# Editing a minibinder against an Achromobacter head-tail adaptor protein

The starting design is a 64-residue helical minibinder that sits against loops and strands of a head-tail adaptor protein from Achromobacter. All structures and outcomes here are computed predictions, with none measured in an assay.

Target sequence: MLAYRLRHRVAIEELSTVRGSDGRVETWQALALDSDTVFDSVPAEVLTGPGREVIASGAPQESGVARVAIRWFPISDERLGRCRIVWNGRAYRIESVETDRTARQEWRFRAVADKGRGV

Starting design: GLSPEQIEEIFREFPFESEIHQRVQKRILELYEEGNIEEIEKKKKLFSEDPKFGEMFDAIEALQ

A model of the two together, with the target as the first chain:
């Protein structure tokens, strides 16, 4: 894993049910493998592509796709696939999760932002 | 078993570039210093399949 590629910070969040004032509420919380292993600020490579849609005015429109890489850690791709990525205040839905099965050096994601631009 | 100084020397041979993994490594050292065997075994189960943590734990066990 090339550490100098990991120039951004992301949060990896998992949907959780918590007790709210009005009963049980689903909320996104930082992924945690245990109390010492929390993914609220993870060094990451984040690559956004050029917009694939060009508006008639000539201004590019971002597709909202990000490819994200982080150092590998022991978790199933199924569980990671149920998480979301938060970067620069935007939530990205994870559409694919990949890793190198022999080297286990990084997790790689393809993730898509909501058009509303909020978390 | 190994002294905390021996454990720390081993850990210096396994540096991590990720802050998350660095925090976990620091916590594991603290657990050895506290003699908290139960929590050490939980960390071993969780991280034994990580290649670098796995090698780190193997090195510790080889010296015991």

On the binder's second helix, E19 forms a salt bridge with target R9, I20 rests against target F39 and V42, H21 hydrogen-bonds to target R71 and the W72 backbone, and R27 pairs with target D36. The third helix brings K43, L46 and F47 to the target loop running from L33 to T37. Just beyond that helix, binder E49, D50 and P51 meet a patch made of target R71, W72 and R104.

Each mutant is made from, and compared with, the current lead: the best design so far, initially the starting one.

## R23L

Binder R23, on the second helix, only grazes target V38 and D40. How does leucine here affect the bound state?

Prediction: The bound state is destabilised.

The mutant has no reliable placement on the target, and the edit is dropped. Arginine may offer a useful positive charge near target D40, though its sparse contacts do not explain the loss.

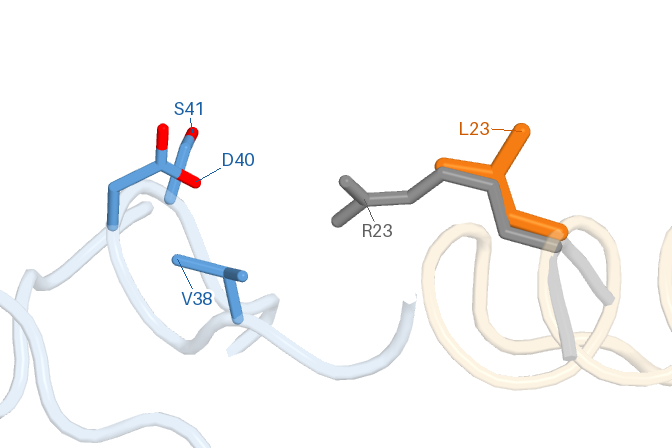
R23L near target V38, D40 and S41, with the old side chain in gray, the new one in orange and target residues in blue. Only one of the repeated predictions is pictured each time, with dashes for its possible hydrogen bonds; some don't hold up in repeat predictions, and the text doesn't count them.

## K43G

Binder K43 reaches from the third helix to form salt bridges with target D34 and D36, and also lies against D36. With glycine here, would predicted binding get stronger?

Prediction: No, it would weaken sharply.

How this mutant docks is uncertain, and K43 stays. Glycine removes the charge that complements both aspartates and tends to loosen helices, so either effect could contribute.

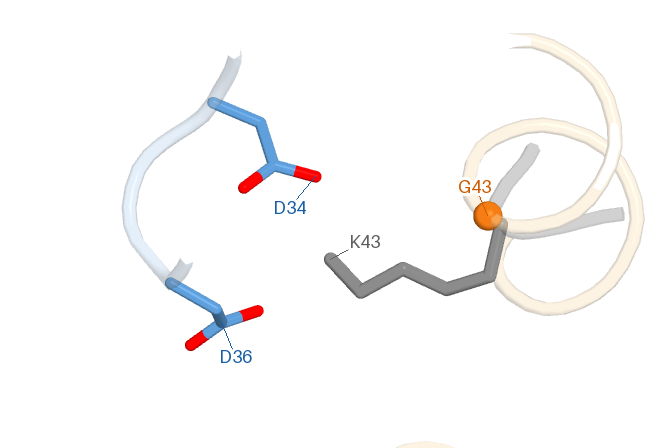
K43G, overlaid on the earlier design's pose, beside target D34 and D36.

## R23K and F47Q

Binder R23 brushes target V38 and D40, while F47, on the third helix, rests against target T37 and P74. Is replacing them with lysine and glutamine, respectively, bad news for modelled binding?

Prediction: Yes, it is very bad news.

No dependable complex emerges, and neither edit is kept. Lysine preserves the charge at position 23, making the loss of the aromatic ring a plausible cause, but the two effects cannot be separated.

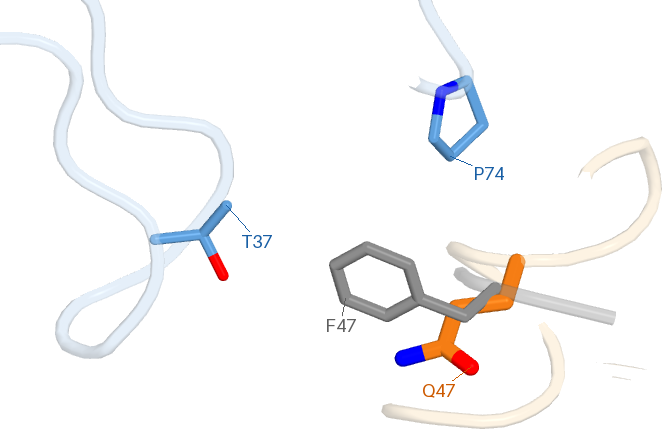
F47Q, overlaid on the earlier design's pose, with target T37 and P74.

## E19R

Binder E19, early in the second helix, forms a salt bridge with target R9. Judge the arginine mutant: does predicted binding drop?

Prediction: Yes, it drops.

The new contacts cannot be read with confidence. Reversing the charge probably turns attraction to target R9 into repulsion, and the current lead keeps its glutamate.

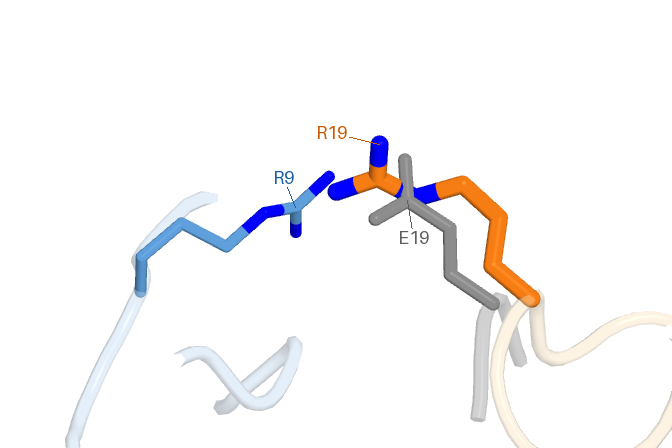
E19R beside target R9.

## R23L and L46V

Binder R23 makes only glancing contact with target V38 and D40, and L46, on the third helix, nestles against target L33 and D34. What is the expected outcome of combining R23L with L46V?

Prediction: Probably much diminished binding.

The pair yields no trustworthy pose and is discarded. Because the loss exceeds that of R23L alone, valine seems to add a cost of its own. It is shorter than leucine and less suited to a helix.

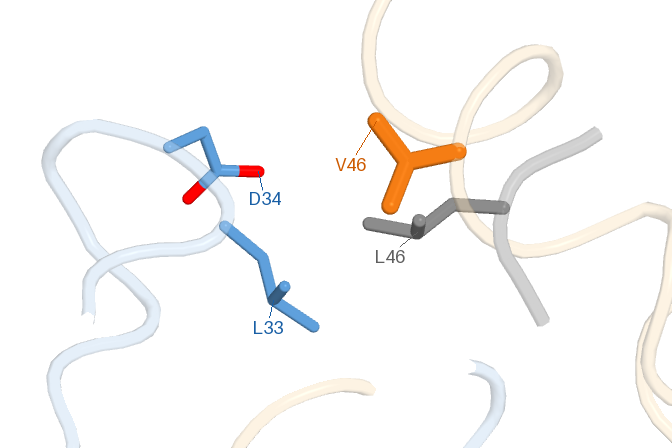
L46V with target L33 and D34.

## K43R and F47N

Binder K43 pairs with target D34 and D36, and one helical turn away F47 leans on target T37 and P74. For predicted binding, is K43R with F47N an upgrade or a downgrade?

Prediction: A large downgrade.

The binder's position becomes uncertain, and the current lead stands. Arginine keeps the charge but alters its geometry, while asparagine puts a small polar group where a broad nonpolar ring was. Either could be responsible.

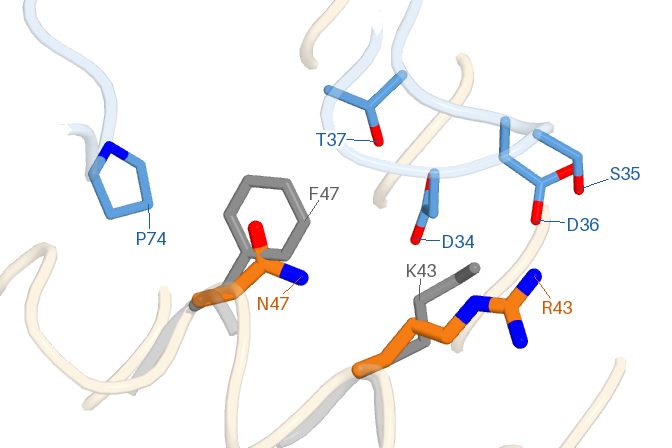
K43R and F47N, overlaid on the earlier design's pose, near target D34, D36, T37 and P74.

## E49Q and K52R

Binder E49, in a loop, hydrogen-bonds through its backbone to target R104. K52, on the fourth helix, just reaches target R71. How would you characterise the impact of E49Q with K52R on the bound state?

Prediction: The bound state is essentially unaltered.

Q49 retains the backbone bond, which needs no particular side chain, and R52 finds no lasting partner. Binder D50 loses its salt bridge to target R71, and binder P51 its packing against target R104. The contacts do not explain why these losses are tolerated. Neither edit is carried forward.

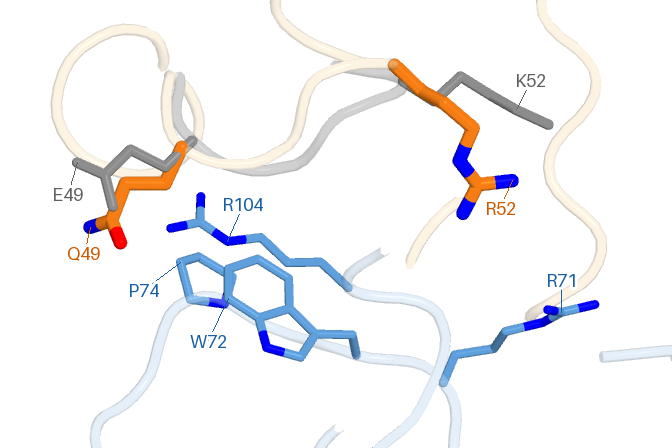
E49Q and K52R with target R71, W72, P74 and R104.

## E19M and L46H

Binder E19 pairs with target R9, and L46 sits against target L33 and D34. If the binder carried E19M and L46H, would its modelled binding get stronger?

Prediction: No, it would become far weaker.

With no reliable pose, the cause is open. Methionine cannot form the salt bridge, and the more polar histidine may fit poorly beside target L33. Both edits are set aside.

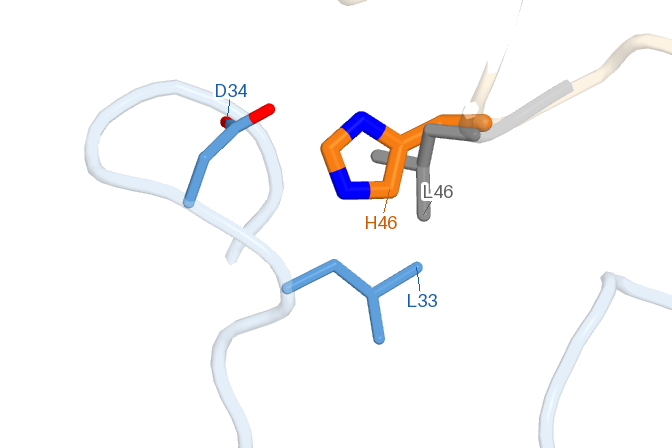
L46H beside target L33 and D34.

## S18D and E49A

Both binder positions lie in loops: S18 rests against target R71, and the E49 backbone bonds to target R104. Is S18D with E49A bad news for predicted binding?

Prediction: No, it is good news.

D18 still lies against target R71, A49 only skims target W72, and binder K43 stops packing against target D36. Aspartate may benefit from the positive charge of target R71, although no salt bridge appears and neither edit is tested alone. This mutant becomes the current lead, carrying both edits forward.

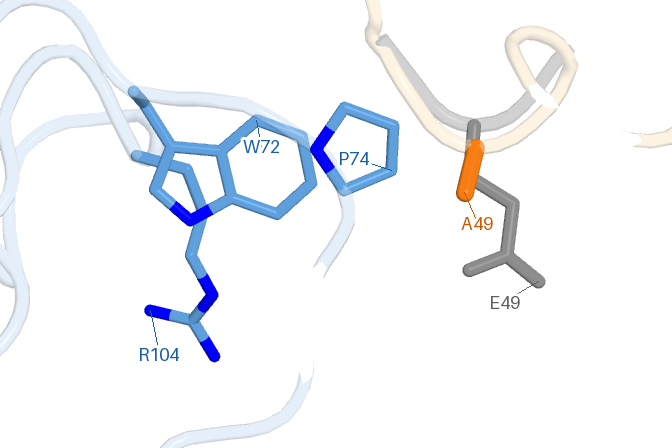
E49A with target W72, P74 and R104.

## F16S and F47Y

In the current lead, binder loop residue F16 lightly touches target R71, and F47 contacts target T37 and P74. Judge F16S with F47Y: does expected binding drop?

Prediction: Yes, it drops steeply.

No convincing arrangement is found, and the pair is rejected. Tyrosine's hydroxyl may be hard to accommodate against the target, or losing the F16 ring may unsettle the binder's own fold.

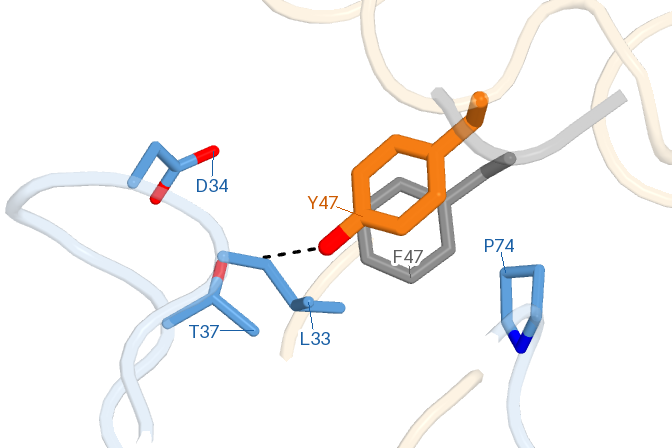
F47Y near target L33, D34, T37 and P74.

## E19F

Binder E19 still forms its salt bridge with target R9. What is the expected binding outcome of phenylalanine here?

Prediction: Probably diminished binding.

The ring settles against target R9 and P43, while binder E17 loses its packing with target A3. The new packing apparently fails to make up for the charge pair, in keeping with E19R. Glutamate stays.

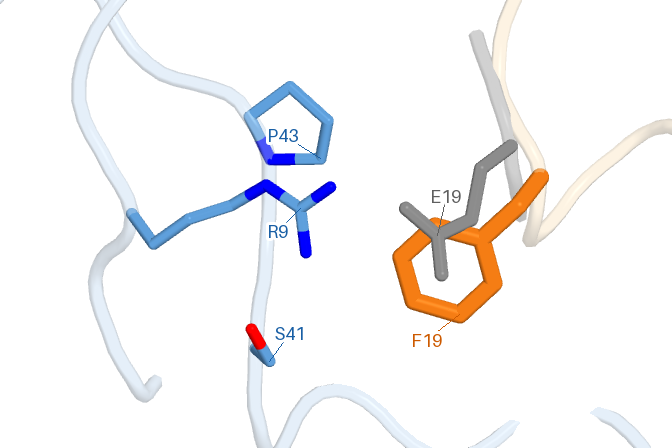
E19F with target R9, S41 and P43.

## E8K and L31F

Neither binder E8, on the first helix, nor L31, on the second, has a persistent contact with the target. For modelled binding, is E8K with L31F an upgrade or a downgrade?

Prediction: An upgrade.

K8 also lacks a steady partner, and F31 only brushes target D36. Binder K43 regains its packing against D36, while binder D50 loses its packing against target W72. These small shifts do not clearly explain the gain, and neither edit can be credited alone. Both join the current lead.

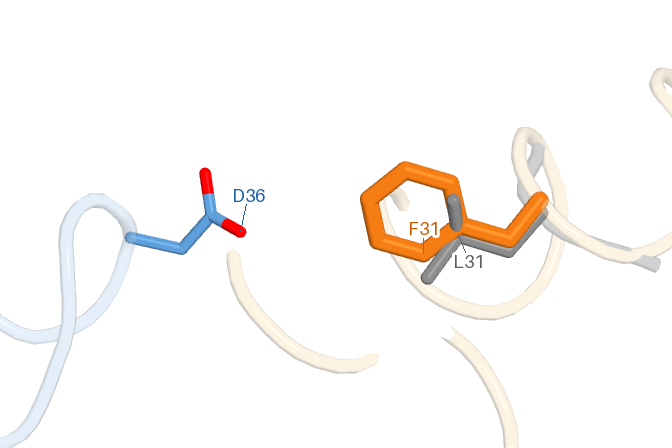
L31F beside target D36.

## S48A

Binder S48 sits in the loop after the third helix and makes no consistent target contact. What does alanine here do to the bound state?

Prediction: The bound state is about as stable as before.

A48 finds no regular partner either, and binder F47 loses its packing against target T37. The serine hydroxyl appears to contribute little. The current lead is unchanged.

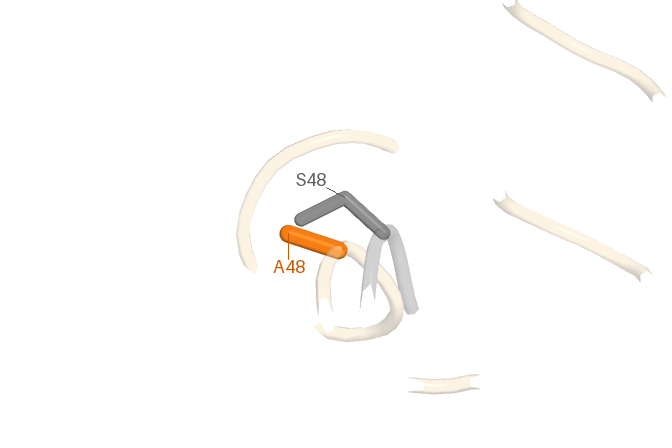
S48A, with no target residue close enough to be drawn.

## H21Q

In the current lead, binder H21 on the second helix lies against target R71 and F73 and hydrogen-bonds to the backbone of target W72. Would glutamine here strengthen predicted binding?

Prediction: Yes, binding would get stronger.

Q21 keeps both packing contacts and exchanges the W72 bond for a hydrogen bond to target R71. Binder D50 also regains its packing against target W72. The flexible amide may be better placed than the histidine ring to accept a hydrogen bond from arginine. This mutant becomes the current lead.

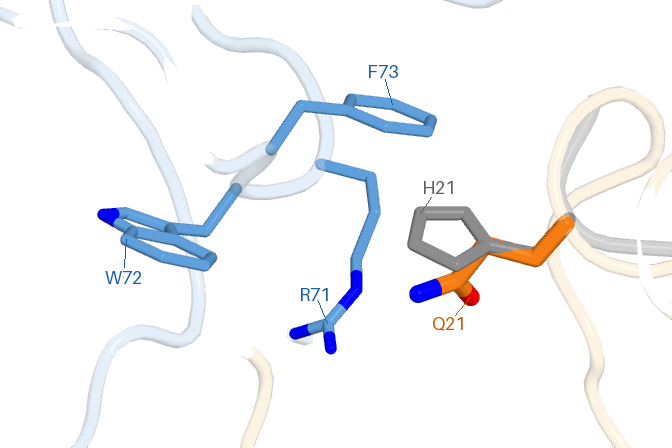
H21Q with target R71, W72 and F73.

## E19Q and D50L

Binder E19 pairs with target R9 and touches P43, while binder loop residue D50 pairs with target R71 and touches W72. Is E19Q with D50L bad news for expected binding?

Prediction: Yes, the loss is large.

The complex can no longer be modelled with confidence, and both edits are dropped. Each removes a negative charge facing a target arginine, which probably explains the result, though their shares are unknown.

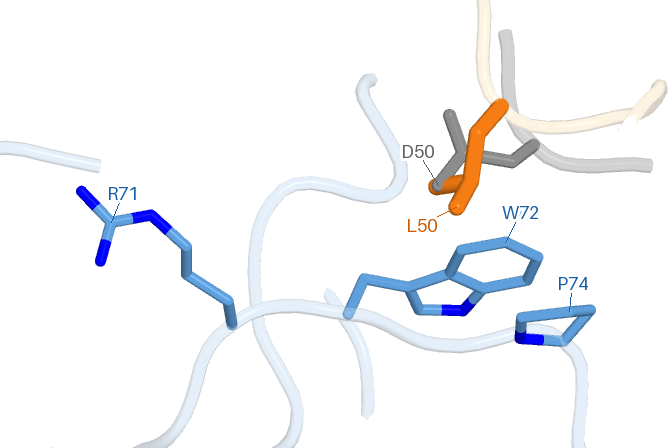
D50L near target R71, W72 and P74.

## E17D and R27M

Binder loop residue E17 grazes target M1 and A3. R27, on the second helix, lies along target D36 and forms a salt bridge with it. Judge E17D with R27M: does predicted binding drop?

Prediction: Yes, it falls a long way.

D17 packs against target A3 and gains a salt bridge to target R71. M27 still touches target D36 but cannot pair with its charge. Binder K43 loses its packing there, and binder E39 comes close to D36, putting like charges together. Disruption around this aspartate may outweigh the new salt bridge. Neither edit is kept.

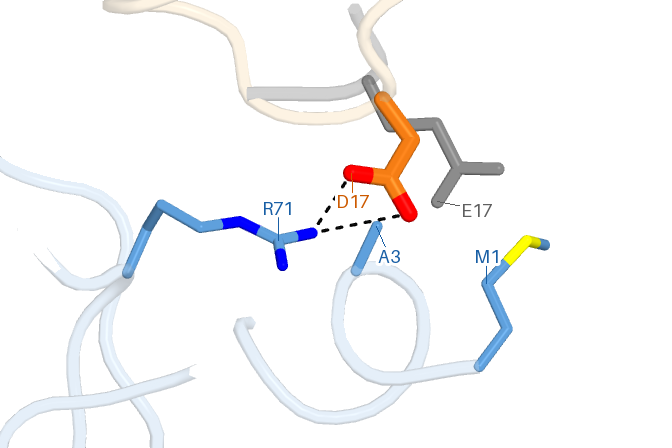
E17D with target M1, A3 and R71.

## R27N

Here only binder R27, with its packing and salt bridge to target D36, is edited. For modelled binding, is asparagine an upgrade or a downgrade?

Prediction: A severe downgrade.

N27 scarcely reaches target D36, and binder P51 loses its packing against target R104. This single edit suggests that arginine's charge and reach matter, consistent with the mutant containing R27M. R27 stays.

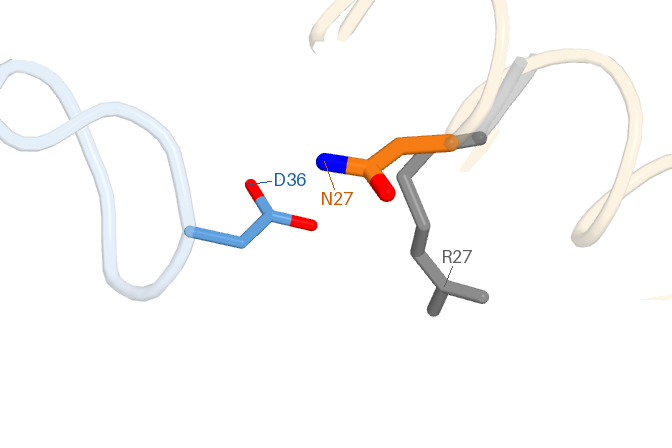
R27N beside target D36.

## The design with E8K, S18D, H21Q, L31F and E49A

The best design overall is the lead established by H21Q. It carries these five edits, has a confidently modelled interface, and is predicted to bind far better than the starting design.

Final design: GLSPEQIKEIFREFPFEDEIQQRVQKRILEFYEEGNIEEIEKKKKLFSADPKFGEMFDAIEALQ

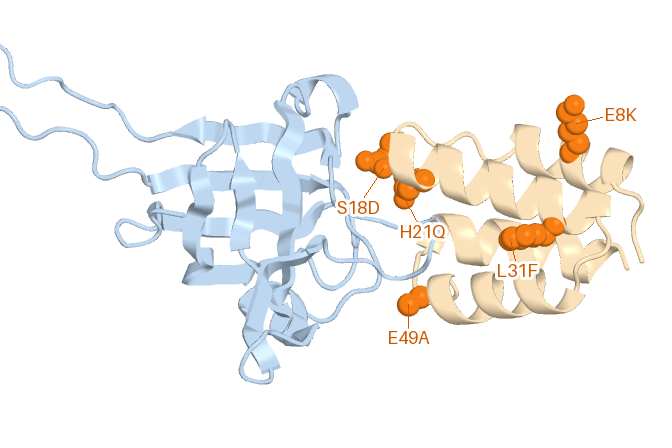
The whole final complex, with the target in pale blue, the binder in pale orange and side chains that differ from the start as orange spheres.

## What this target wants from a binder

The predictions favor matched charges. Long, positive side chains at binder positions 27 and 43 suit the target's acidic loop, with R27 meeting D36 and K43 meeting both D34 and D36. Glutamate at binder position 19 suits target R9. Single edits support all three choices.

Around target R71, the predictions favor a hydrogen-bonding glutamine at binder position 21. Binder D18 and D50 add negative charge nearby, although their roles are tested only in paired edits. Position 49 seems tolerant, since glutamate, glutamine and, in the final design, alanine all bond to target R104 through the backbone.

Nonpolar packing completes the modelled interface. Binder L46 meets target L33 and D34, and binder F47 meets target P74. Every mutant altering either fares much worse, though always with a second edit present. Binder I20 contacts target T37, F39, V42 and F73 but is never varied.

The predictions argue against removing or reversing the paired charges, and suggest caution with acidic groups near target D36 or smaller or more polar side chains at binder positions 46 and 47. They also favor keeping binder R23, where leucine is costly even though the arginine makes little contact.